# Reshaping a minibinder for riboflavin synthase

The target is riboflavin synthase from an unclassified member of the Acidobacteriota.

Target sequence: MFTGIIEETGKIQTLRKRAGGIEIEITCHDILDDLSVDNSVAVDGVCQTVIDCSSTGFSVYAAAETLSKTTVKHWKTRTVVNLERALKANARLGGHLVQGHVDSVATVTRIIRKQETCLLNIRLPQEWAILTVLHGSICVNGVSLTIARKSGLIVTVSVIPFTLNATNLHTLKKGDTVNIETDIIGKYLYQFQKESE

Starting binder sequence: SHKYPGLTERQRRLFIRILERYAKLLEKNRLPSEETKRQIEALKAAIGEDASAKVIDRYMGNPLFARVYRIVRVNVQ

In silico complex, binder last:
């Protein structure tokens, strides 16, 4: 479990195909202070188990299903990724609760950069767009954001300068894909309504 | 002035079920403090008898309450 508040950005150092998935080495600094093998880290919102640690980074293994559902299949050496360590027992909750289970990729359709904020328009697959609400939460590349506008399949999120500079969101361009995770509360509601039919 | 409409009986019941499922998720992941547990029980109690606009307005400052309210109101008749 995660909060969607990014601790630092890392960089992809190596990618090696292994048994249908990819072993990925990531360089970082800050999160290494309290990170061990078998801990979980959200990498661009994708929950991954740490398989190795060093003084300069850590490694994870992305399985075939992760490649098909997320942006991981597009990662290359020097790709910048958002990093968040999993919550500890009785941790203080900041953003919304994030599982690190990416629902789908989505496309950035427009970016408007302003002095005080950056607006991102993101086109969602219909099955995920129906679970979003104006002023609700959505996780984008592991970043918990508030939906400022919604029109059809497009949500607009407003990103303040601190978040923009502290995450890989400042690197986004029109046409880029991002990982999305809708709020778990919406999924529970959908399940409960199906049970009541 | 009520910025947020009250909930129907169906919406209220689903709201409570969602809070119960959310509490179980937190327990499974060893996350809730005793304060968080008490807050979830207080939110359940607050909406358990009355989901009027007045009650909603009182609790929309709570992030979990606001999140559940927004999802339920949009997606449940």
């Amino acid at each position: 479990m995660f909060t969607g508040i990014i601790e630092e950005t890392g960089k992809i150092q190596t990618l090696r195909k292994r048994a249908g998935g990819i072993e990925i080495e990531i360089t970082c600094h800050d999160i290494l202070d309290d990170l061990s093998v078998d801990n979980s880290v959200a990498v661009d919102g994708v929950c991954q188990t740490v398989i190795d640690c060093s003084s300069t980074g850590f490694s994870v293994y992305a399985a075939a299903e992760t490649l098909s559902k997320t942006t991981v299949k597009h990662w290359k050496t020097r790709t910048v990724v958002n990093l968040e360590r999993a919550l500890k027992a009785n941790a203080r909750l900041g953003g919304h609760l994030v599982q690190g289970h990416v629902d789908s990729v989505a496309t950035v359709t427009r970016i408007i950069r302003k002095q005080e904020t950056c607006l991102l328009n993101i086109r969602l697959p219909q099955e995920w767009a129906i679970l979003t609400v104006l002023h609700g939460s959505i996780c984008v590349n592991g970043v918990s954001l508030t939906i400022a506008r919604k029109s059809g399949l497009i949500v607009t999120v407003s990103v303040i300068p601190f978040t923009l500079n502290a995450t890989n969101l400042h690197t986004l361009k029109k046409g880029d894909t991002v990982n999305i995770e809708t709020d778990i509360i919406g999924k529970y509601l959908y399940q409960f309504q199906k049970e009541s039919e | 002035s009520h910025k947020y409409p009250g909930l129907t009986e169906r919406q209220r019941r689903l709201f409570i079920r969602i809070l119960e499922r959310y509490a179980k998720l937190l327990e499974k992941n060893r996350l809730p403090s005793e304060e968080t547990k008490r807050q979830i029980e207080a939110l359940k109690a607050a909406i358990g008898e009355d989901a009027s606009a007045k009650v909603i307005d009182r609790y929309m400052g709570n992030p979990l309450f606001a999140r559940v309210y927004r999802i339920v109101r949009v997606n449940v008749q």

All structures here are modelled, and each effect on binding is a computational call, based on how a structure prediction model scored the interface, not a measurement.

## 1. Arg10 to Gln, Leu26 to Val, Arg67 to Met

Two of these substitutions lie in the binder's helix 1 and one in helix 4. In the starting design, Arg10 makes only slight contact with target Gln193 and Ser196. Leu26 packs against target Leu93 and Leu97. Arg67 lies against target His96 and Ile185 and forms a salt bridge with target Asp183.

The triple mutant is predicted to destabilize the complex severely, and the starting design stays in place. The model cannot place the mutant with confidence, so there are no new contacts to interpret. Methionine carries no charge to pair with Asp183, which may contribute, but the three changes cannot be separated.

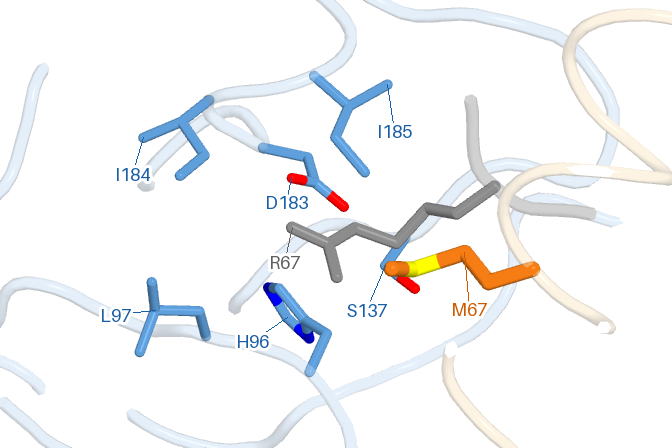
Arg67 to Met, with the old side chain in gray, the new one in orange and target residues including His96, Asp183 and Ile185 in blue. Each close-up shows one of several predicted models, with close polar atoms joined by dashes; only those that persist from model to model count as bonds in the text.

## 2. Arg30 to Gly

Arg30 sits in the loop after helix 1. Its backbone hydrogen-bonds with the backbone of target Asn90, while its side chain has no listed contact.

Predicted binding is improved, and this mutant becomes the best design so far. Gly30 itself only grazes target Ala89, and the backbone hydrogen bond is no longer seen. Elsewhere, binder Ile18 now reaches target Tyr188 and binder Tyr22 reaches target Ile184, though Arg67 loses Ile185. A likely reason is that glycine, with no side chain, lets the loop settle more easily.

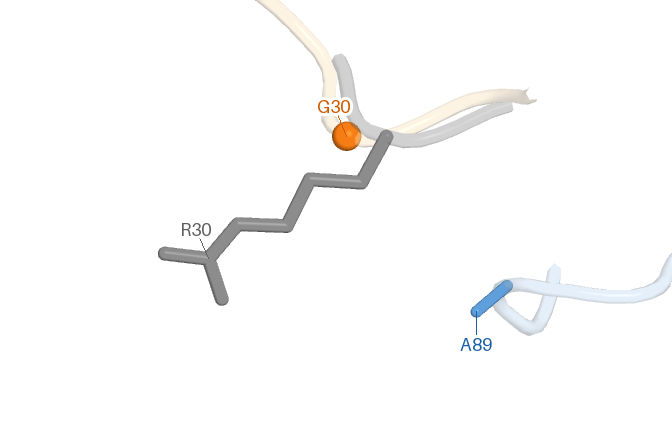
Arg30 to Gly, shown with target Ala89.

## 3. Val74 to Ala

Val74, in helix 4, packs against target Leu134 and His135.

The modelled interaction is essentially unchanged, so Val74 is kept. Alanine still touches the same two residues, but only lightly, and binder Pro63 picks up target Gly94. The smaller side chain gives up some nonpolar surface, which apparently matters little here.

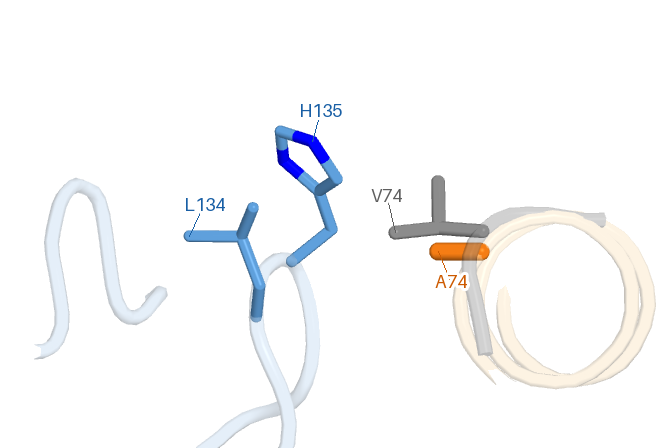
Val74 to Ala, shown with target Leu134 and His135.

## 4. Tyr22 to Phe, Leu26 to Glu, Asn75 to Asp

In the best design so far, Tyr22 of helix 1 packs against target Leu97, Ile184 and Ile185. Leu26, one turn along, has a marginal contact with Leu97. Asn75, near the end of helix 4, rests on target Val133.

Predicted affinity falls sharply, and the mutant is dropped. No reliable arrangement of the complex emerges, so its contacts cannot be read. Glu26 would bring a negative charge close to nonpolar Leu97, a plausible source of trouble, but the other two substitutions may share the blame.

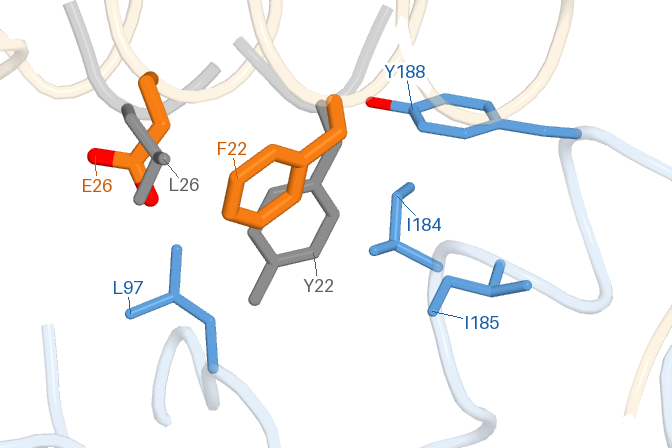
Tyr22 to Phe and Leu26 to Glu, laid onto the earlier design's pose, with target Leu97, Ile184, Ile185 and Tyr188.

## 5. Asn75 to Ile

Here position 75 changes alone. The asparagine, as before, packs against target Val133.

The substitution is predicted to be deleterious, and Asn75 stays. Ile75 turns to target Leu189 instead. Binder Leu14 also gains Leu189, Arg21 gains a hydrogen bond from its backbone to target Tyr188, and Arg67 reaches target Gly136. Against that, Ile18 loses Tyr188 and Phe192, and Val68 loses Ile185. The bulkier, nonpolar side chain probably costs more in these neighboring contacts than it earns.

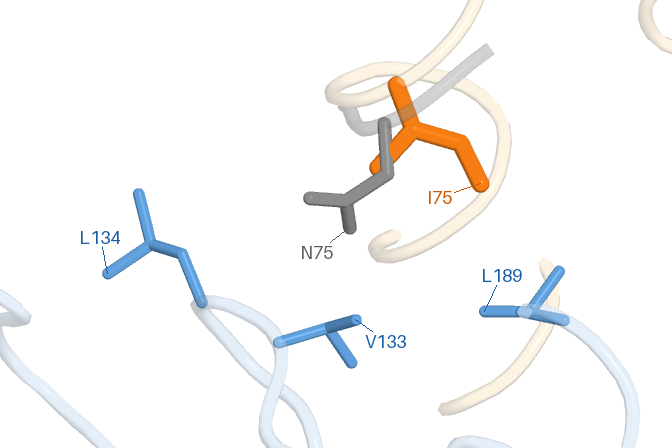
Asn75 to Ile, shown with target Val133, Leu134 and Leu189.

## 6. Arg21 to Val, Gly30 to Phe, Val74 to His

Arg21, in the middle of helix 1, packs against target Tyr188 and Phe192 and hydrogen-bonds to target Gln191. Gly30 brushes Ala89, and Val74 covers Leu134 and His135.

The modelled interaction becomes much weaker, and none of the three changes is carried forward. Val21 keeps only Tyr188. Phe30 gains target Met1, Leu87, Leu93 and Leu97, while His74 keeps His135 alone. Ile18 loses Tyr188, Leu189 and Phe192. Valine is too short and nonpolar to replace arginine's hydrogen bond, one likely factor among three changes.

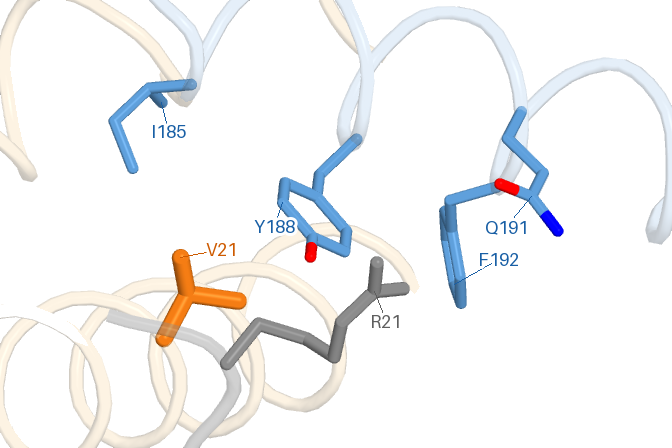
Arg21 to Val, shown with target Ile185, Tyr188, Gln191 and Phe192.

## 7. Ile18 to Phe

Ile18 is a central contact of helix 1, packing against target Ile185, Tyr188, Leu189 and Phe192.

This single substitution is predicted to destabilize the complex strongly, so isoleucine remains. Phe18 holds on to Ile185 and Tyr188 but loses Leu189 and Phe192. Nearby, Tyr22 loses Ile185, and Leu25 loses Leu97 and Ile184; Arg67 regains Ile185. The larger aromatic ring seems to fit poorly where a compact side chain sat.

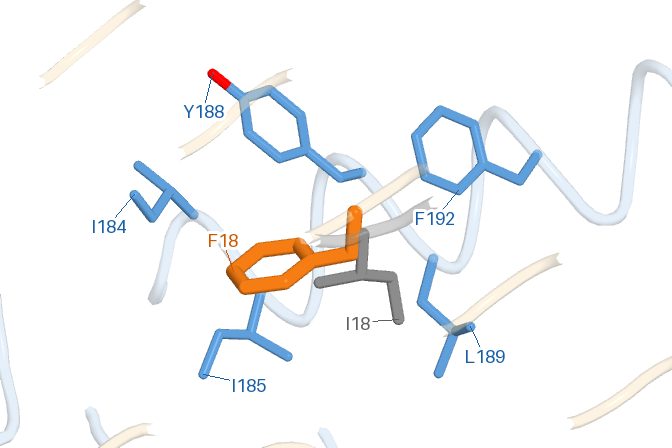
Ile18 to Phe, shown with target Ile184, Ile185, Tyr188, Leu189 and Phe192.

## 8. Arg21 to Leu, Asn75 to Phe, Val76 to Leu

Arg21 contributes its packing on Tyr188 and Phe192 and its hydrogen bond to Gln191. Asn75 contacts Val133, and Val76, in the loop after helix 4, packs against Leu189.

Predicted binding is greatly reduced, and the best design so far stands. Leu21 retains only Tyr188. Phe75 spreads over target Leu189, Phe192 and Gln193, and Leu76 shifts to Phe192. Arg67 gains a hydrogen bond to target Ser137, but Arg17 loses its salt bridge with target Glu195. The added nonpolar contacts do not appear to make up for the lost polar ones, though no single change can be blamed.

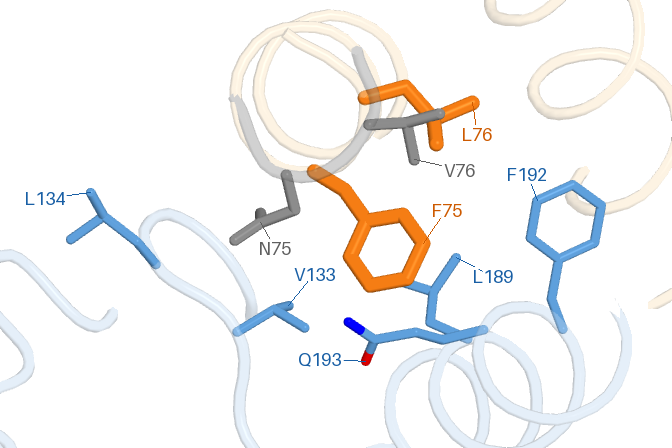
Asn75 to Phe and Val76 to Leu, shown with target residues including Val133, Leu189, Phe192 and Gln193.

## 9. Arg21 to Lys, Lys24 to Glu, Arg67 to Ser

Arg21 has the contacts just described. Lys24, also in helix 1, has no lasting contact with the target. Arg67 packs against His96 and pairs with Asp183.

Predicted affinity falls, less drastically than in the previous mutant, and the substitutions are not kept. Lys21 still covers Tyr188 and Phe192 but loses the hydrogen bond to Gln191. Glu24 remains without a contact, and Ser67 has none either. Short, neutral serine cannot replace the salt bridge to Asp183, which may explain much of the loss.

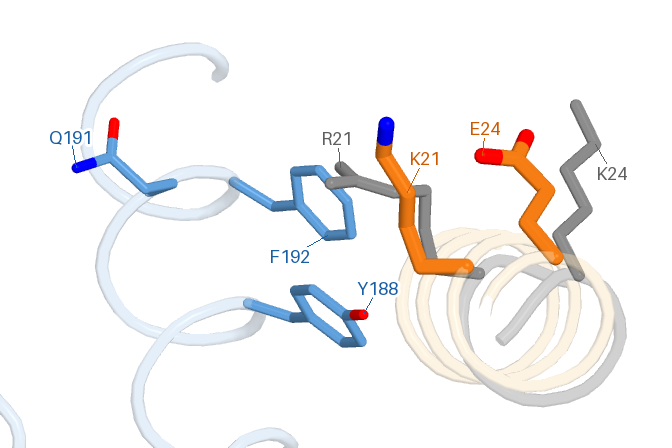
Arg21 to Lys and Lys24 to Glu, shown with target Tyr188, Gln191 and Phe192.

## 10. Arg70 to Tyr, Ile71 to Thr, Val74 to Ala

All three positions are in helix 4. Arg70 has a faint contact with target His135, Ile71 packs against target Val133, Gly136 and Ile185, and Val74 lies on Leu134 and His135.

The combination is predicted to stabilize the complex and becomes the best design so far. Tyr70 now packs firmly on His135, Thr71 on Ile185 and Leu189, and Ala74 on Val133. In helix 1, Leu14 trades Phe192 for Leu189, Tyr22 gains Tyr188 and Leu26 gains Leu97. Since Val74 to Ala alone was neutral, the gain probably depends on Tyr70, Thr71 or the combination; an aromatic ring against His135 is one reasonable contributor.

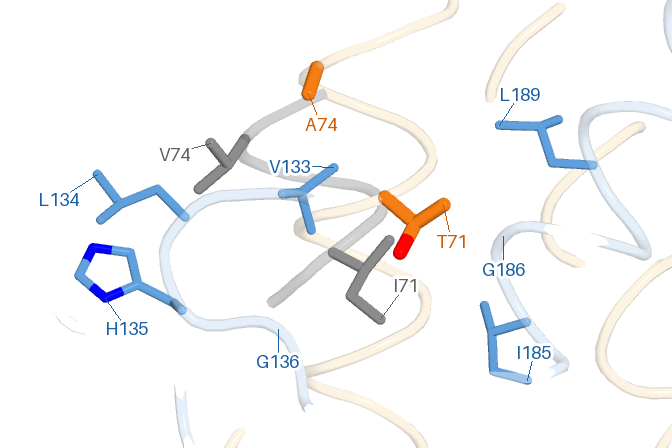
Ile71 to Thr and Val74 to Ala, shown with target residues including Val133, His135, Ile185 and Leu189.

## 11. Arg17 to Tyr

Arg17, in helix 1, packs against target Phe192 and forms a salt bridge with target Glu195.

The substitution is predicted to be highly deleterious, and Arg17 stays. Yet Tyr17 touches more of the target: Tyr188, Gln191, Phe192 and Glu195, with a hydrogen bond to the last. Meanwhile Ile18 loses Leu189 and Phe192, and Arg21 loses Phe192. Tyrosine lacks the positive charge that balanced Glu195, a likely part of the cost.

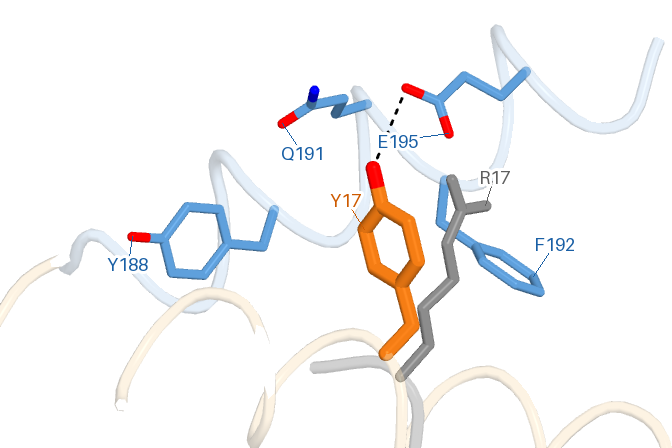
Arg17 to Tyr, shown with target Tyr188, Gln191, Phe192 and Glu195.

## 12. Arg21 to Lys, Arg67 to Phe, Ala74 to Lys

In the current best, Arg21 packs against Tyr188 and Phe192, Arg67 packs against His96 and pairs with Asp183, and Ala74 rests on Val133.

The complex is predicted to be far less stable, and the mutant is set aside. Lys21 keeps its packing and even hydrogen-bonds to Gln191. Phe67 lies against Val133, Gly136, Asp183 and Ile185, while Lys74 finds no lasting contact. Tyr22 loses Tyr188, and Leu26 and Leu31 both lose Leu97. Phenylalanine cannot neutralize Asp183, which probably hurts, although Lys74 may also contribute.

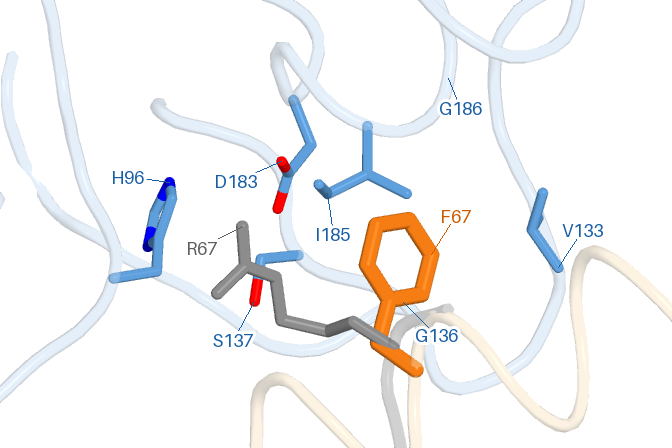
Arg67 to Phe, shown with target residues including His96, Val133, Asp183 and Ile185.

## 13. Gln77 to Asn

Gln77 is the binder's last residue and has no lasting contact with the target.

The change is predicted to be neutral, and glutamine is retained. Asn77 makes no contact either, though the backbone hydrogen bond between Gly30 and target Asn90 reappears. Swapping one neutral polar side chain for a slightly shorter one, away from the target, would be expected to matter little.

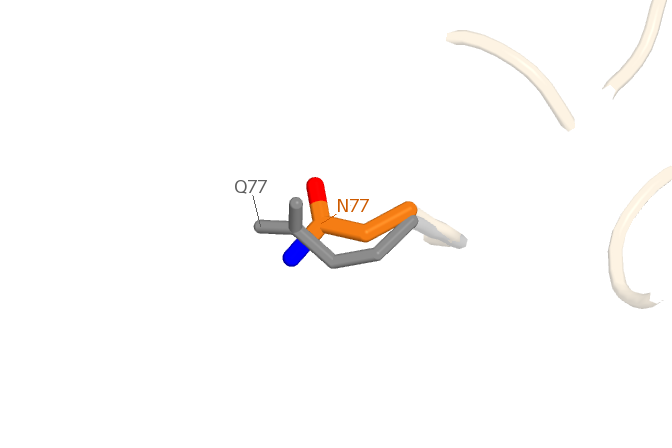
Gln77 to Asn, with no target residue close enough to be drawn.

## 14. Leu25 to Phe, Asn29 to Phe, Val72 to Trp

Leu25 and Asn29 are on helix 1: the first packs against target Met1 and Leu97, the second against Met1. Val72, in helix 4, has a slight contact with Leu189.

Predicted binding drops steeply, and the best design so far is unchanged. The model gives no trustworthy placement, leaving no contacts to compare. All three replacements are larger and aromatic, so crowding is a fair suspicion, but the responsible position is unknown.

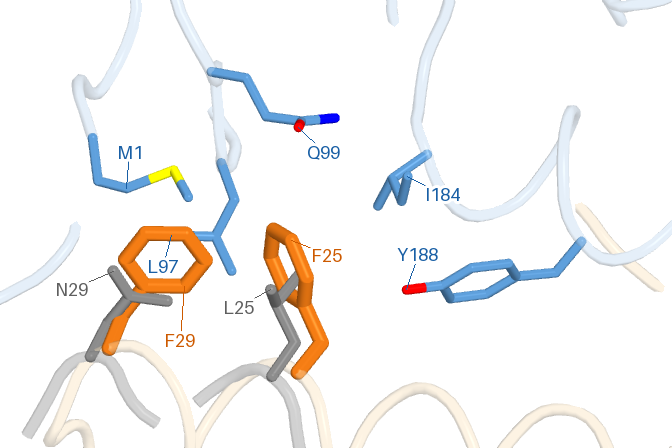
Leu25 to Phe and Asn29 to Phe, shown with target residues including Met1, Leu97 and Tyr188.

## 15. Thr71 to Ile

Thr71 packs against target Ile185 and Leu189. This substitution restores the starting residue while Tyr70 and Ala74 remain.

The modelled interaction gets weaker, so threonine stays. Ile71 touches more of the target, namely Val133, Ile185, Gly186 and Leu189, and Leu14 gains Phe192. However, Tyr22 loses Tyr188 and Leu31 loses Leu97. The larger, nonpolar side chain may disturb these neighbors; its own contacts do not explain the loss.

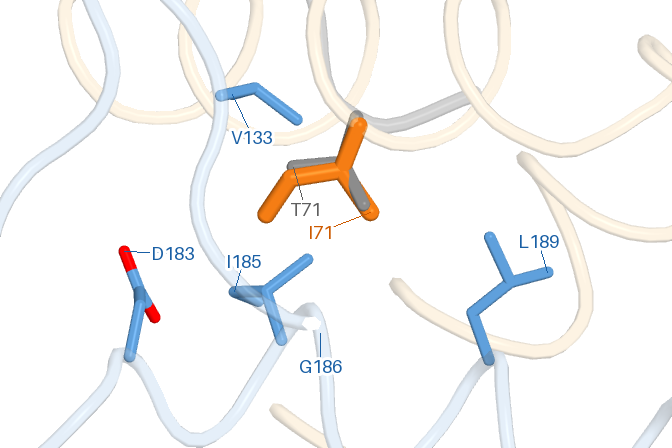
Thr71 to Ile, shown with target Val133, Asp183, Ile185, Gly186 and Leu189.

## The final design

The best design overall is the mutant from the tenth round, which differs from the start by Arg30 to Gly, Arg70 to Tyr, Ile71 to Thr and Val74 to Ala. It is predicted to bind better than the starting design.

Final binder sequence: SHKYPGLTERQRRLFIRILERYAKLLEKNGLPSEETKRQIEALKAAIGEDASAKVIDRYMGNPLFARVYYTVRANVQ

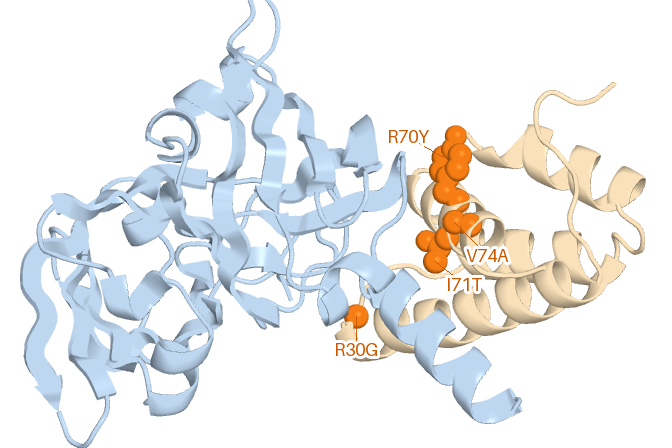
The whole final complex, with the target in pale blue, the binder in pale orange and the side chains that differ from the start as orange spheres.

## What this target wants from a binder

The predictions favor a helix 1 that sets nonpolar side chains against target Leu97, Ile185, Tyr188, Leu189 and Phe192. Ile18 is central, and the larger phenylalanine is strongly disfavored there. Tyr22, Leu25 and Leu26 belong to the same surface, but were changed only in groups, so their individual needs are less certain.

Positive charge is favored at the edges. Arg17 faces Glu195, and tyrosine alone is a poor substitute despite its extra contacts. Arg67 faces Asp183; methionine, serine and phenylalanine all accompany losses there, though always alongside other changes. Arg21 is similarly best left alone, with the same caveat.

On helix 4, the predictions favor threonine over isoleucine at 71 once Tyr70 and Ala74 are present, and asparagine over isoleucine at 75. Tyr70 is promising against His135 but was never tested alone. Position 74 tolerates valine or alanine. In the loop, glycine is preferred to arginine at 30.

What to avoid is added bulk in close-packed places and the loss of charges that pair with the target's acidic residues. A new side chain that touches more of the target is not necessarily better, because it can cost its neighbors their own contacts.